The target is a bacterial DUF1285 domain-containing protein.

Target sequence: MLAQIETREANSTARQPWNPAHCGDVDIRIASDGTWYHEGRPFQREQLVKLFASVLRREADGHYYLLTPAEKMRIQVDDAPFVAVQLEQIPEPEPSLLFTTNLGEQVVADADHPIRVEFDPATGEPRPYIHFRDNLDALINRSVYLELVELGELFEQHGRRHLGVTSQGVRFDLGCIDE

Starting binder sequence: QSFIRFLLKFIYTEDIEEALEEFEEEYKKFVERNDKLLDDIDEDEDDENKREYLTYRRETMISFFSYIIELFKKQ

Predicted starting complex, target first:
Amino acid sequence: MLAQIETREANSTARQPWNPAHCGDVDIRIASDGTWYHEGRPFQREQLVKLFASVLRREADGHYYLLTPAEKMRIQVDDAPFVAVQLEQIPEPEPSLLFTTNLGEQVVADADHPIRVEFDPATGEPRPYIHFRDNLDALINRSVYLELVELGELFEQHGRRHLGVTSQGVRFDLGCIDE
Amino acid sequence: QSFIRFLLKFIYTEDIEEALEEFEEEYKKFVERNDKLLDDIDEDEDDENKREYLTYRRETMISFFSYIIELFKKQ
């Protein structure tokens, strides 16, 4: 059901015909752990989270919006709006990495859905992401990130050793491992 | 009017069935208003882009309502 609505969104031009003029703010926040809050209170119903996620968009201004045929309302997202909670290796027809989000949506890492790792400048801690759809990312949780590291293979880039994973024939850099 | 603020009532309601009935009423009002706008398009000033937009918006809202009903019925 969710994918049926988003099928019209997967064709990016199909969303433009209903770009509503009304733009406001609503006190909704998505925390880094994927919990949705309204006025500081967590959503208690997973179905409601899935409903709002189905109309969630990130626009070119970098802000996040809930978009319906009638209105567009800005919300807050602390880090990424989704969390990748599961990783599966698919060996055929081409070796691939399949991620599943906290809301049950799936994405294969490839050139259009890259894995990227950012590093906290103060602590050096990795903040890994996978691009999911329409400028929406999922933060890769700790256990899945450790699985990625275990799958990693060394490669050299600019004279330094890096750890990488490959999916759909594309190598994704997990970062430099030189001390 | 504000479908997002209306949907937020689902956070707080103890009676999902009543909330769905209220949503259905708002959905019907939206569709009726959209149909009136379609009917009001002047034949002499017919705007194919406006007709296409209103038709697409109507169909999308119907799909959105159907999704919401199915989502909460499968609980």

All structures and binding effects described here are computed estimates that await experimental confirmation.

In the first trial, the Y53E variant is predicted to bind less tightly than the starting design. Y53, in the binder's third helix, rests against target W18. Glutamate leaves W18 and hydrogen-bonds to the backbone of target N19, which apparently does not make up for the lost contact between aromatic rings.

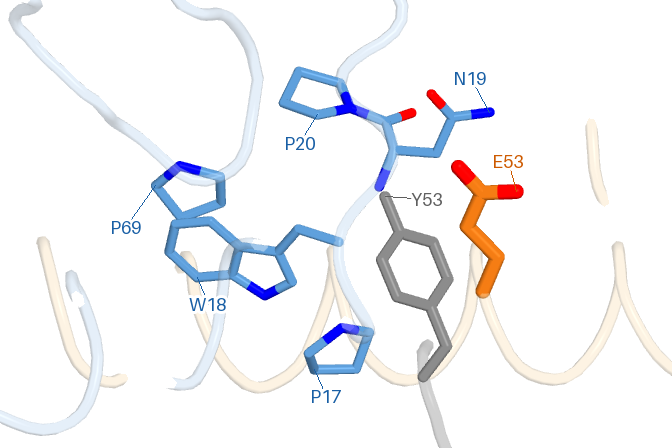
Y53E near target W18 and N19, with the old side chain in gray, the new one in orange and target residues in blue. Only one of the repeated predictions is pictured each time, with dashes for its possible hydrogen bonds; only those that persist from model to model count as bonds in the text.

T60Y/Q75E is a predicted upgrade to binding. In the third helix, T60 touches target W18 and P69, whereas the larger tyrosine spans I5, T68 and P69. At the binder's C-terminus, Q75 has no stable partner, but glutamate forms a salt bridge with target R45. Binder Y53 also gains a hydrogen bond to the backbone of target P69. Broader packing and charge pairing could both help, and the swaps are carried forward together.

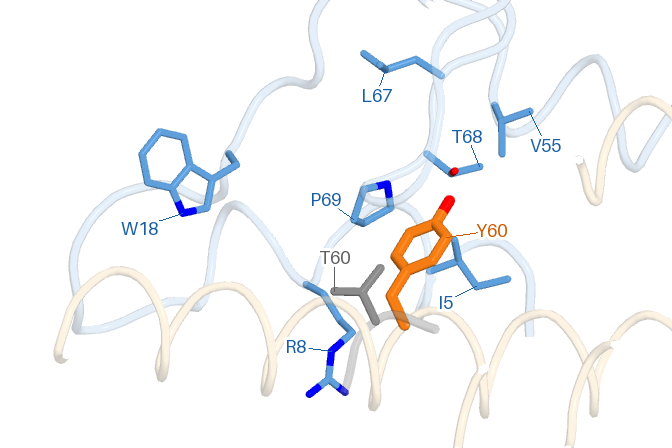
T60Y with target I5, W18, T68 and P69.

With L71F, the binder is expected to grip more loosely than the best design so far. Both side chains meet target Q47 from late in the third helix, so the ring adds no partner. Its bulk may disturb neighbors, since binder F64 loses target L51 and the E75 salt bridge disappears.

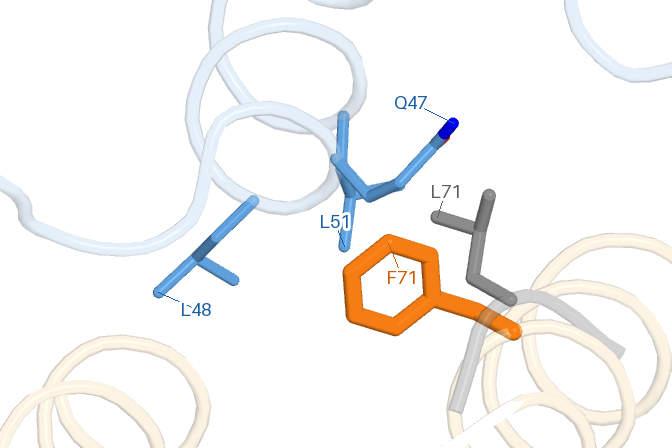
L71F beside target Q47, L48 and L51.

As a variant of the best design so far, L8Y is a weaker binder in the model. L8, in the first helix, nestles among target I28, H38 and F52. Tyrosine keeps F52 and reaches V26 but gives up the other two, suggesting that this largely hydrophobic pocket suits a compact aliphatic side chain.

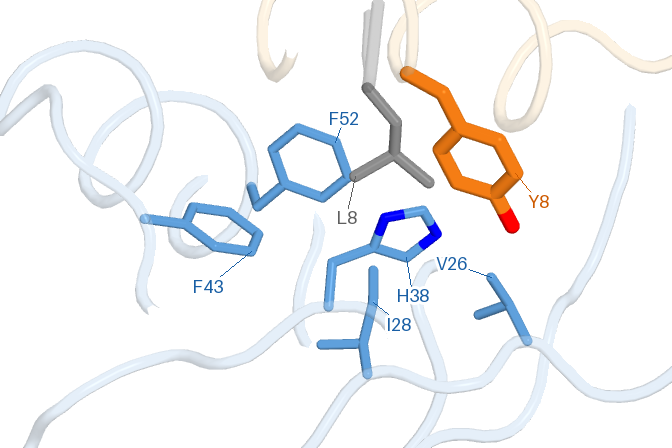
L8Y among target V26, I28, H38 and F52.

The next trial makes F72W, and predicted binding drops. Near the end of the third helix, F72 only grazes target R45 and L48. Tryptophan settles against R45, while binder Y60 loses target T68. These small changes do not clearly explain the drop.

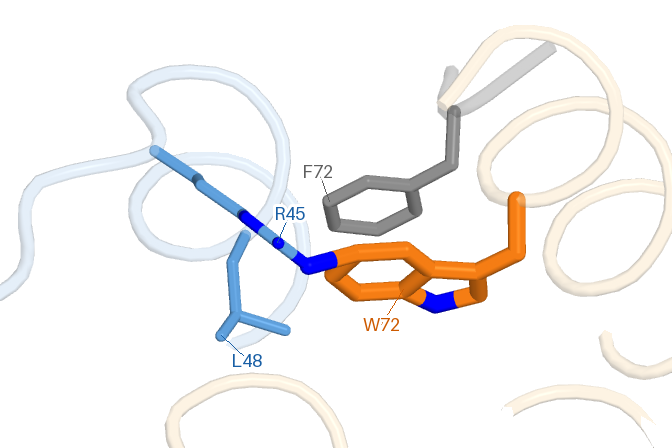
F72W beside target R45 and L48.

The Y53E/Y56S variant is computed to bind less tightly than the best design so far. Both binder tyrosines engage target P69, whereas their replacements lie against P17 and W18. The binder repositions, losing the salt bridges from its E59 and E75 to target R8 and R45. The rings may help seat the third helix, although the effect of Y56S is not isolated.

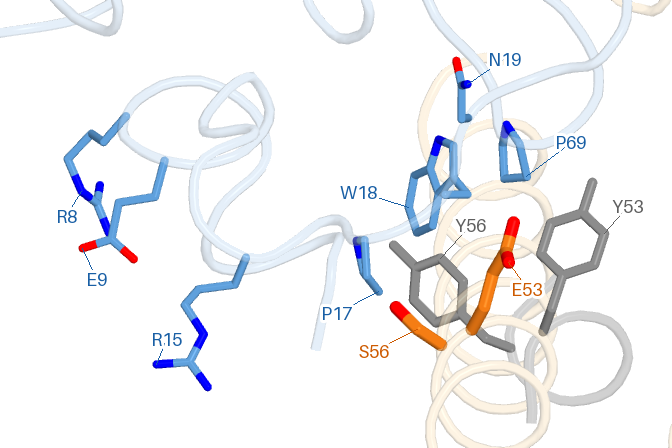
Y53E/Y56S near target P17, W18 and P69.

Y53P/R57Y amounts to a predicted downgrade. Proline, which tends to disrupt helices, gives up the contacts of Y53 with target W18 and P69. One turn along, tyrosine keeps the contact of binder R57 with P69 but not with target A70. Either swap could be responsible.

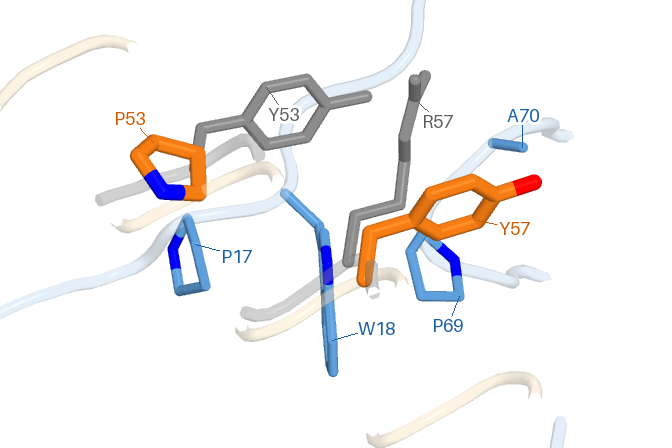
Y53P/R57Y near target W18, P69 and A70.

Once R57I is made, the modelled grip loosens. Isoleucine also keeps target P69 and loses A70, while binder Y56 leaves P69 and Y60 leaves target T68. Arginine's long, flexible chain may fit along this target loop better than a branched one.

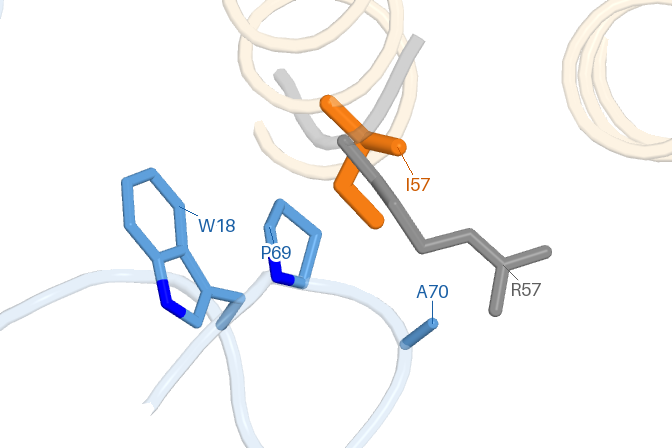
R57I beside target W18, P69 and A70.

F3Q yields a weaker predicted binder. This position in the first helix hydrogen-bonds to target E71 through its backbone, and glutamine preserves that bond. The contacts leave the decline unexplained.

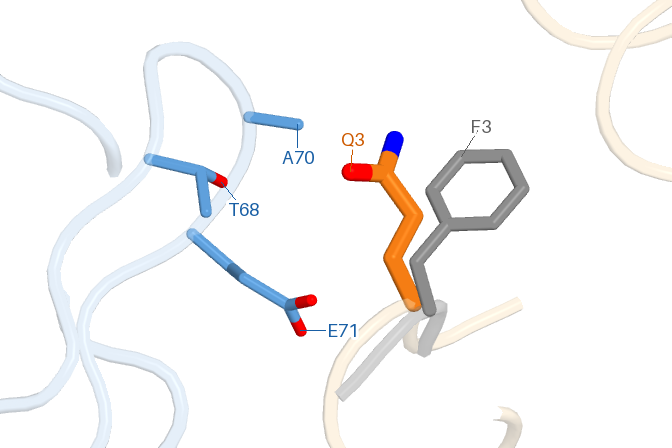
F3Q near target T68, A70 and E71.

With E52Y, binding holds about steady in the model. Neither side chain at this third-helix position makes a lasting target contact, consistent with the neutral result, although binder E59 loses its salt bridge to target R8. The swap is not kept.

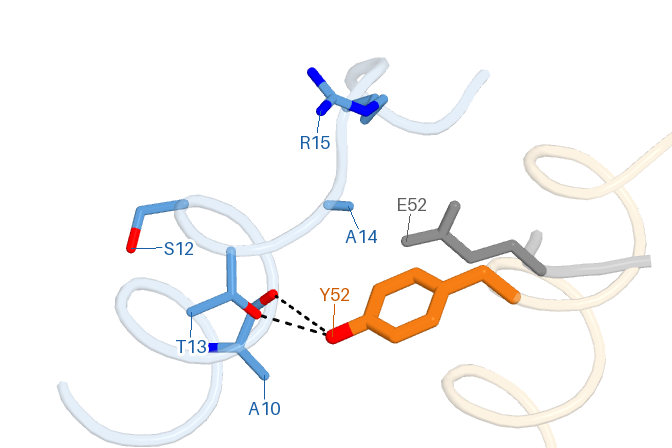
E52Y near target A10, S12, T13, A14 and R15.

The R57F variant is predicted to bind far less tightly than the best design so far. Phenylalanine retains target P69 without A70, the binder moves on the target, and binder Y60 loses target T68. As with isoleucine and tyrosine, a less flexible side chain seems a poor substitute for this arginine.

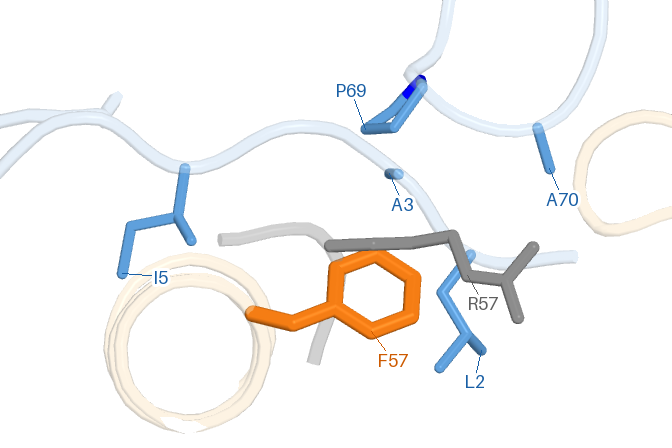
R57F near target I5, P69 and A70.

I68A counts as a computed upgrade. Alanine in the third helix still touches target L51, as isoleucine does, and binder F64, Y67 and L71 gain contacts with target V55, S54 and K50, respectively. Removing bulk plausibly lets the two helices settle closer together. The swap joins T60Y/Q75E in the best design so far.

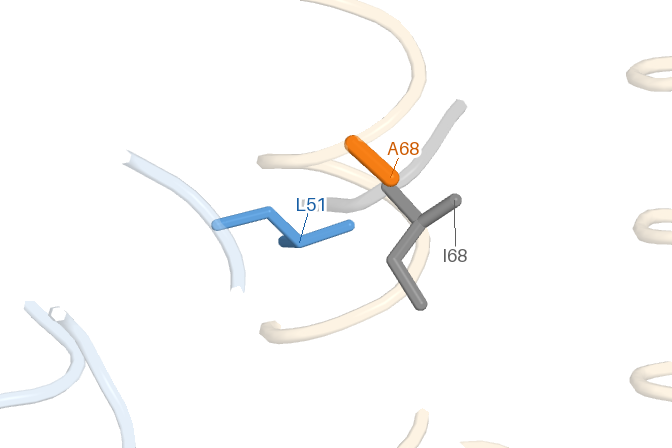
I68A facing target L51.

After Y56I, the binder is expected to grip far more loosely. Y56 lies against target P69, but isoleucine meets P17 instead. The binder sits differently, and its Y60 loses target T68. Serine here also left P69, suggesting that the tyrosine ring helps hold the helix against that proline.

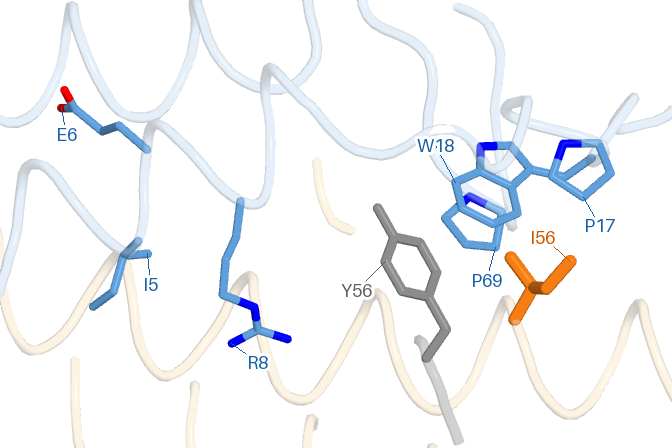
Y56I near target P17, W18 and P69.

I11D makes a stronger predicted binder than the best design so far. Near the end of the first helix, I11 contacts target H38, F43 and L48. Aspartate keeps F43 and L48, adds Q44, and hydrogen-bonds to the backbone of Q44 and R45. A short carboxylate is well suited to accepting bonds from backbone amides in a loop, which probably outweighs the loss of H38 by both this residue and binder Y12. The swap is carried forward.

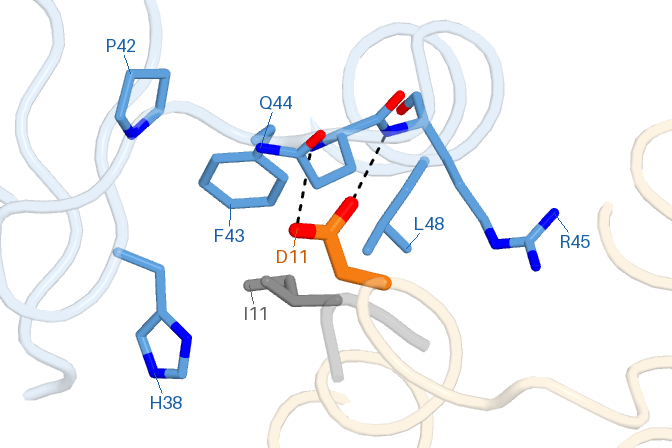
I11D with target H38, F43, Q44, R45 and L48.

The next trial makes F10Y/Y60D, and modelled binding falls sharply. Position 10, in the first helix, keeps its backbone hydrogen bond to target R45. D60 gains a salt bridge with target R8 and a hydrogen bond to W18, but abandons I5 and T68, and binder Y53 and Y56 lose their contacts with target P69. The new polar bonds may be poor compensation for that packing, though either swap could contribute.

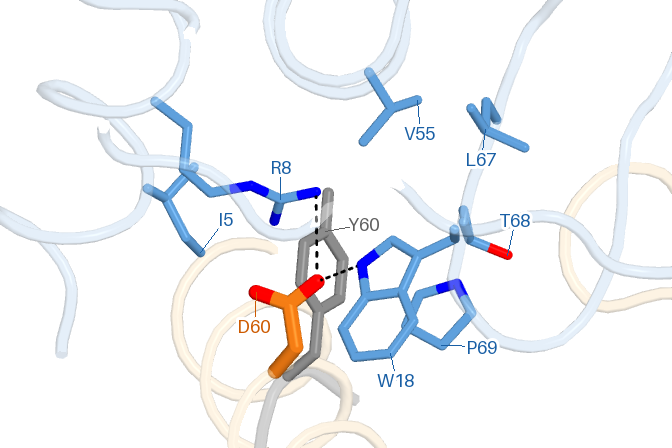
Y60D among target I5, R8, W18, T68 and P69.

The F10Y variant alone is predicted to bind less tightly than the best design so far. Its backbone bond to target R45 persists, and the contacts give no clear reason why an added hydroxyl should hurt. The decline is smaller than that of F10Y/Y60D, implying that Y60D carries a cost of its own.

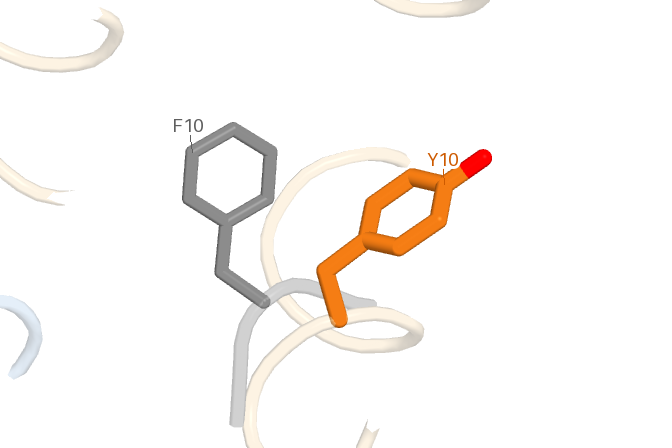
F10Y, with no target residue close enough to be drawn.

F30R/L71M is a downgrade in the model. In the second helix, F30 rests on target A70, which arginine only brushes. Methionine at 71 keeps target Q47 but trades L51 for K50. Each swap weakens a hydrophobic contact, and their effects cannot be separated.

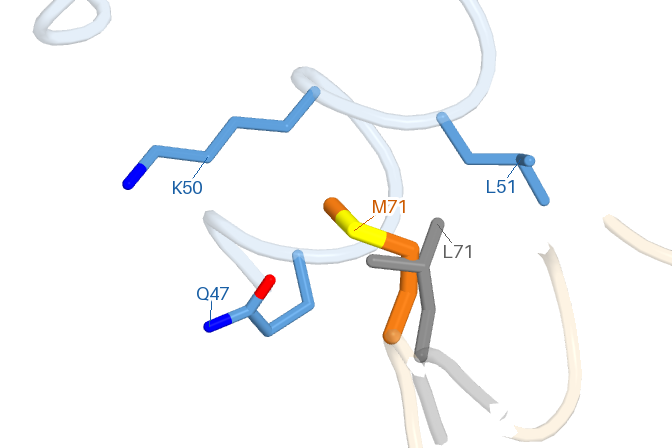
L71M beside target Q47, K50 and L51.

With Y53F, the binder is expected to grip about as tightly as the best design so far, and the swap is not kept. Phenylalanine cannot hydrogen-bond to the backbone of target P69, yet it lies against both P69 and W18. Alongside the glutamate and proline variants, this suggests that the ring matters more than the hydroxyl.

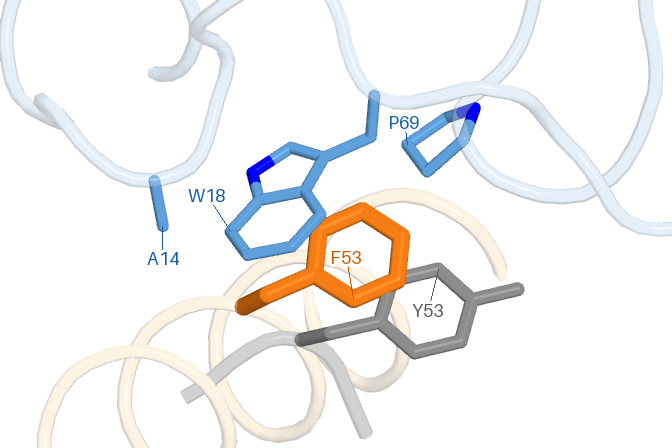
Y53F with target A14, W18 and P69.

The best design overall carries I11D/T60Y/I68A/Q75E. It is predicted to bind far better than the starting design, with a confidently modelled interface.

Final binder sequence: QSFIRFLLKFDYTEDIEEALEEFEEEYKKFVERNDKLLDDIDEDEDDENKREYLTYRREYMISFFSYAIELFKKE

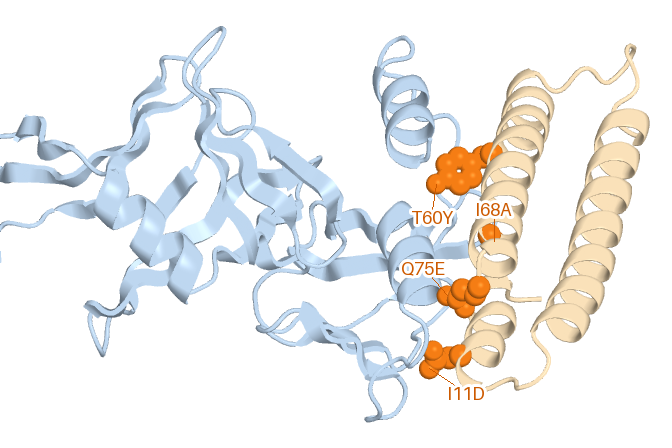
The final complex, with the target in pale blue, the binder in pale orange and side chains that differ from the start as orange spheres.

The predictions favor a binder that engages this target mainly through its first and third helices. In the first, I4, L7 and L8 cover the hydrophobic surface around target F52, with leucine preferred to tyrosine at 8. Aspartate at 11 bonds to the backbone of target Q44 and R45, while phenylalanine is preferred to glutamine at 3 and to tyrosine at 10.

In the third helix, the predictions favor an aromatic ring at 53, tyrosines at 56 and 60, and arginine at 57, all gathered around target P69. Alanine at 68 and leucine at 71 suit the face of target L51, and a terminal glutamate can pair with target R45. They argue against removing the rings around P69, placing branched or aromatic residues at 57, and adding bulk at 68, 71 or 72.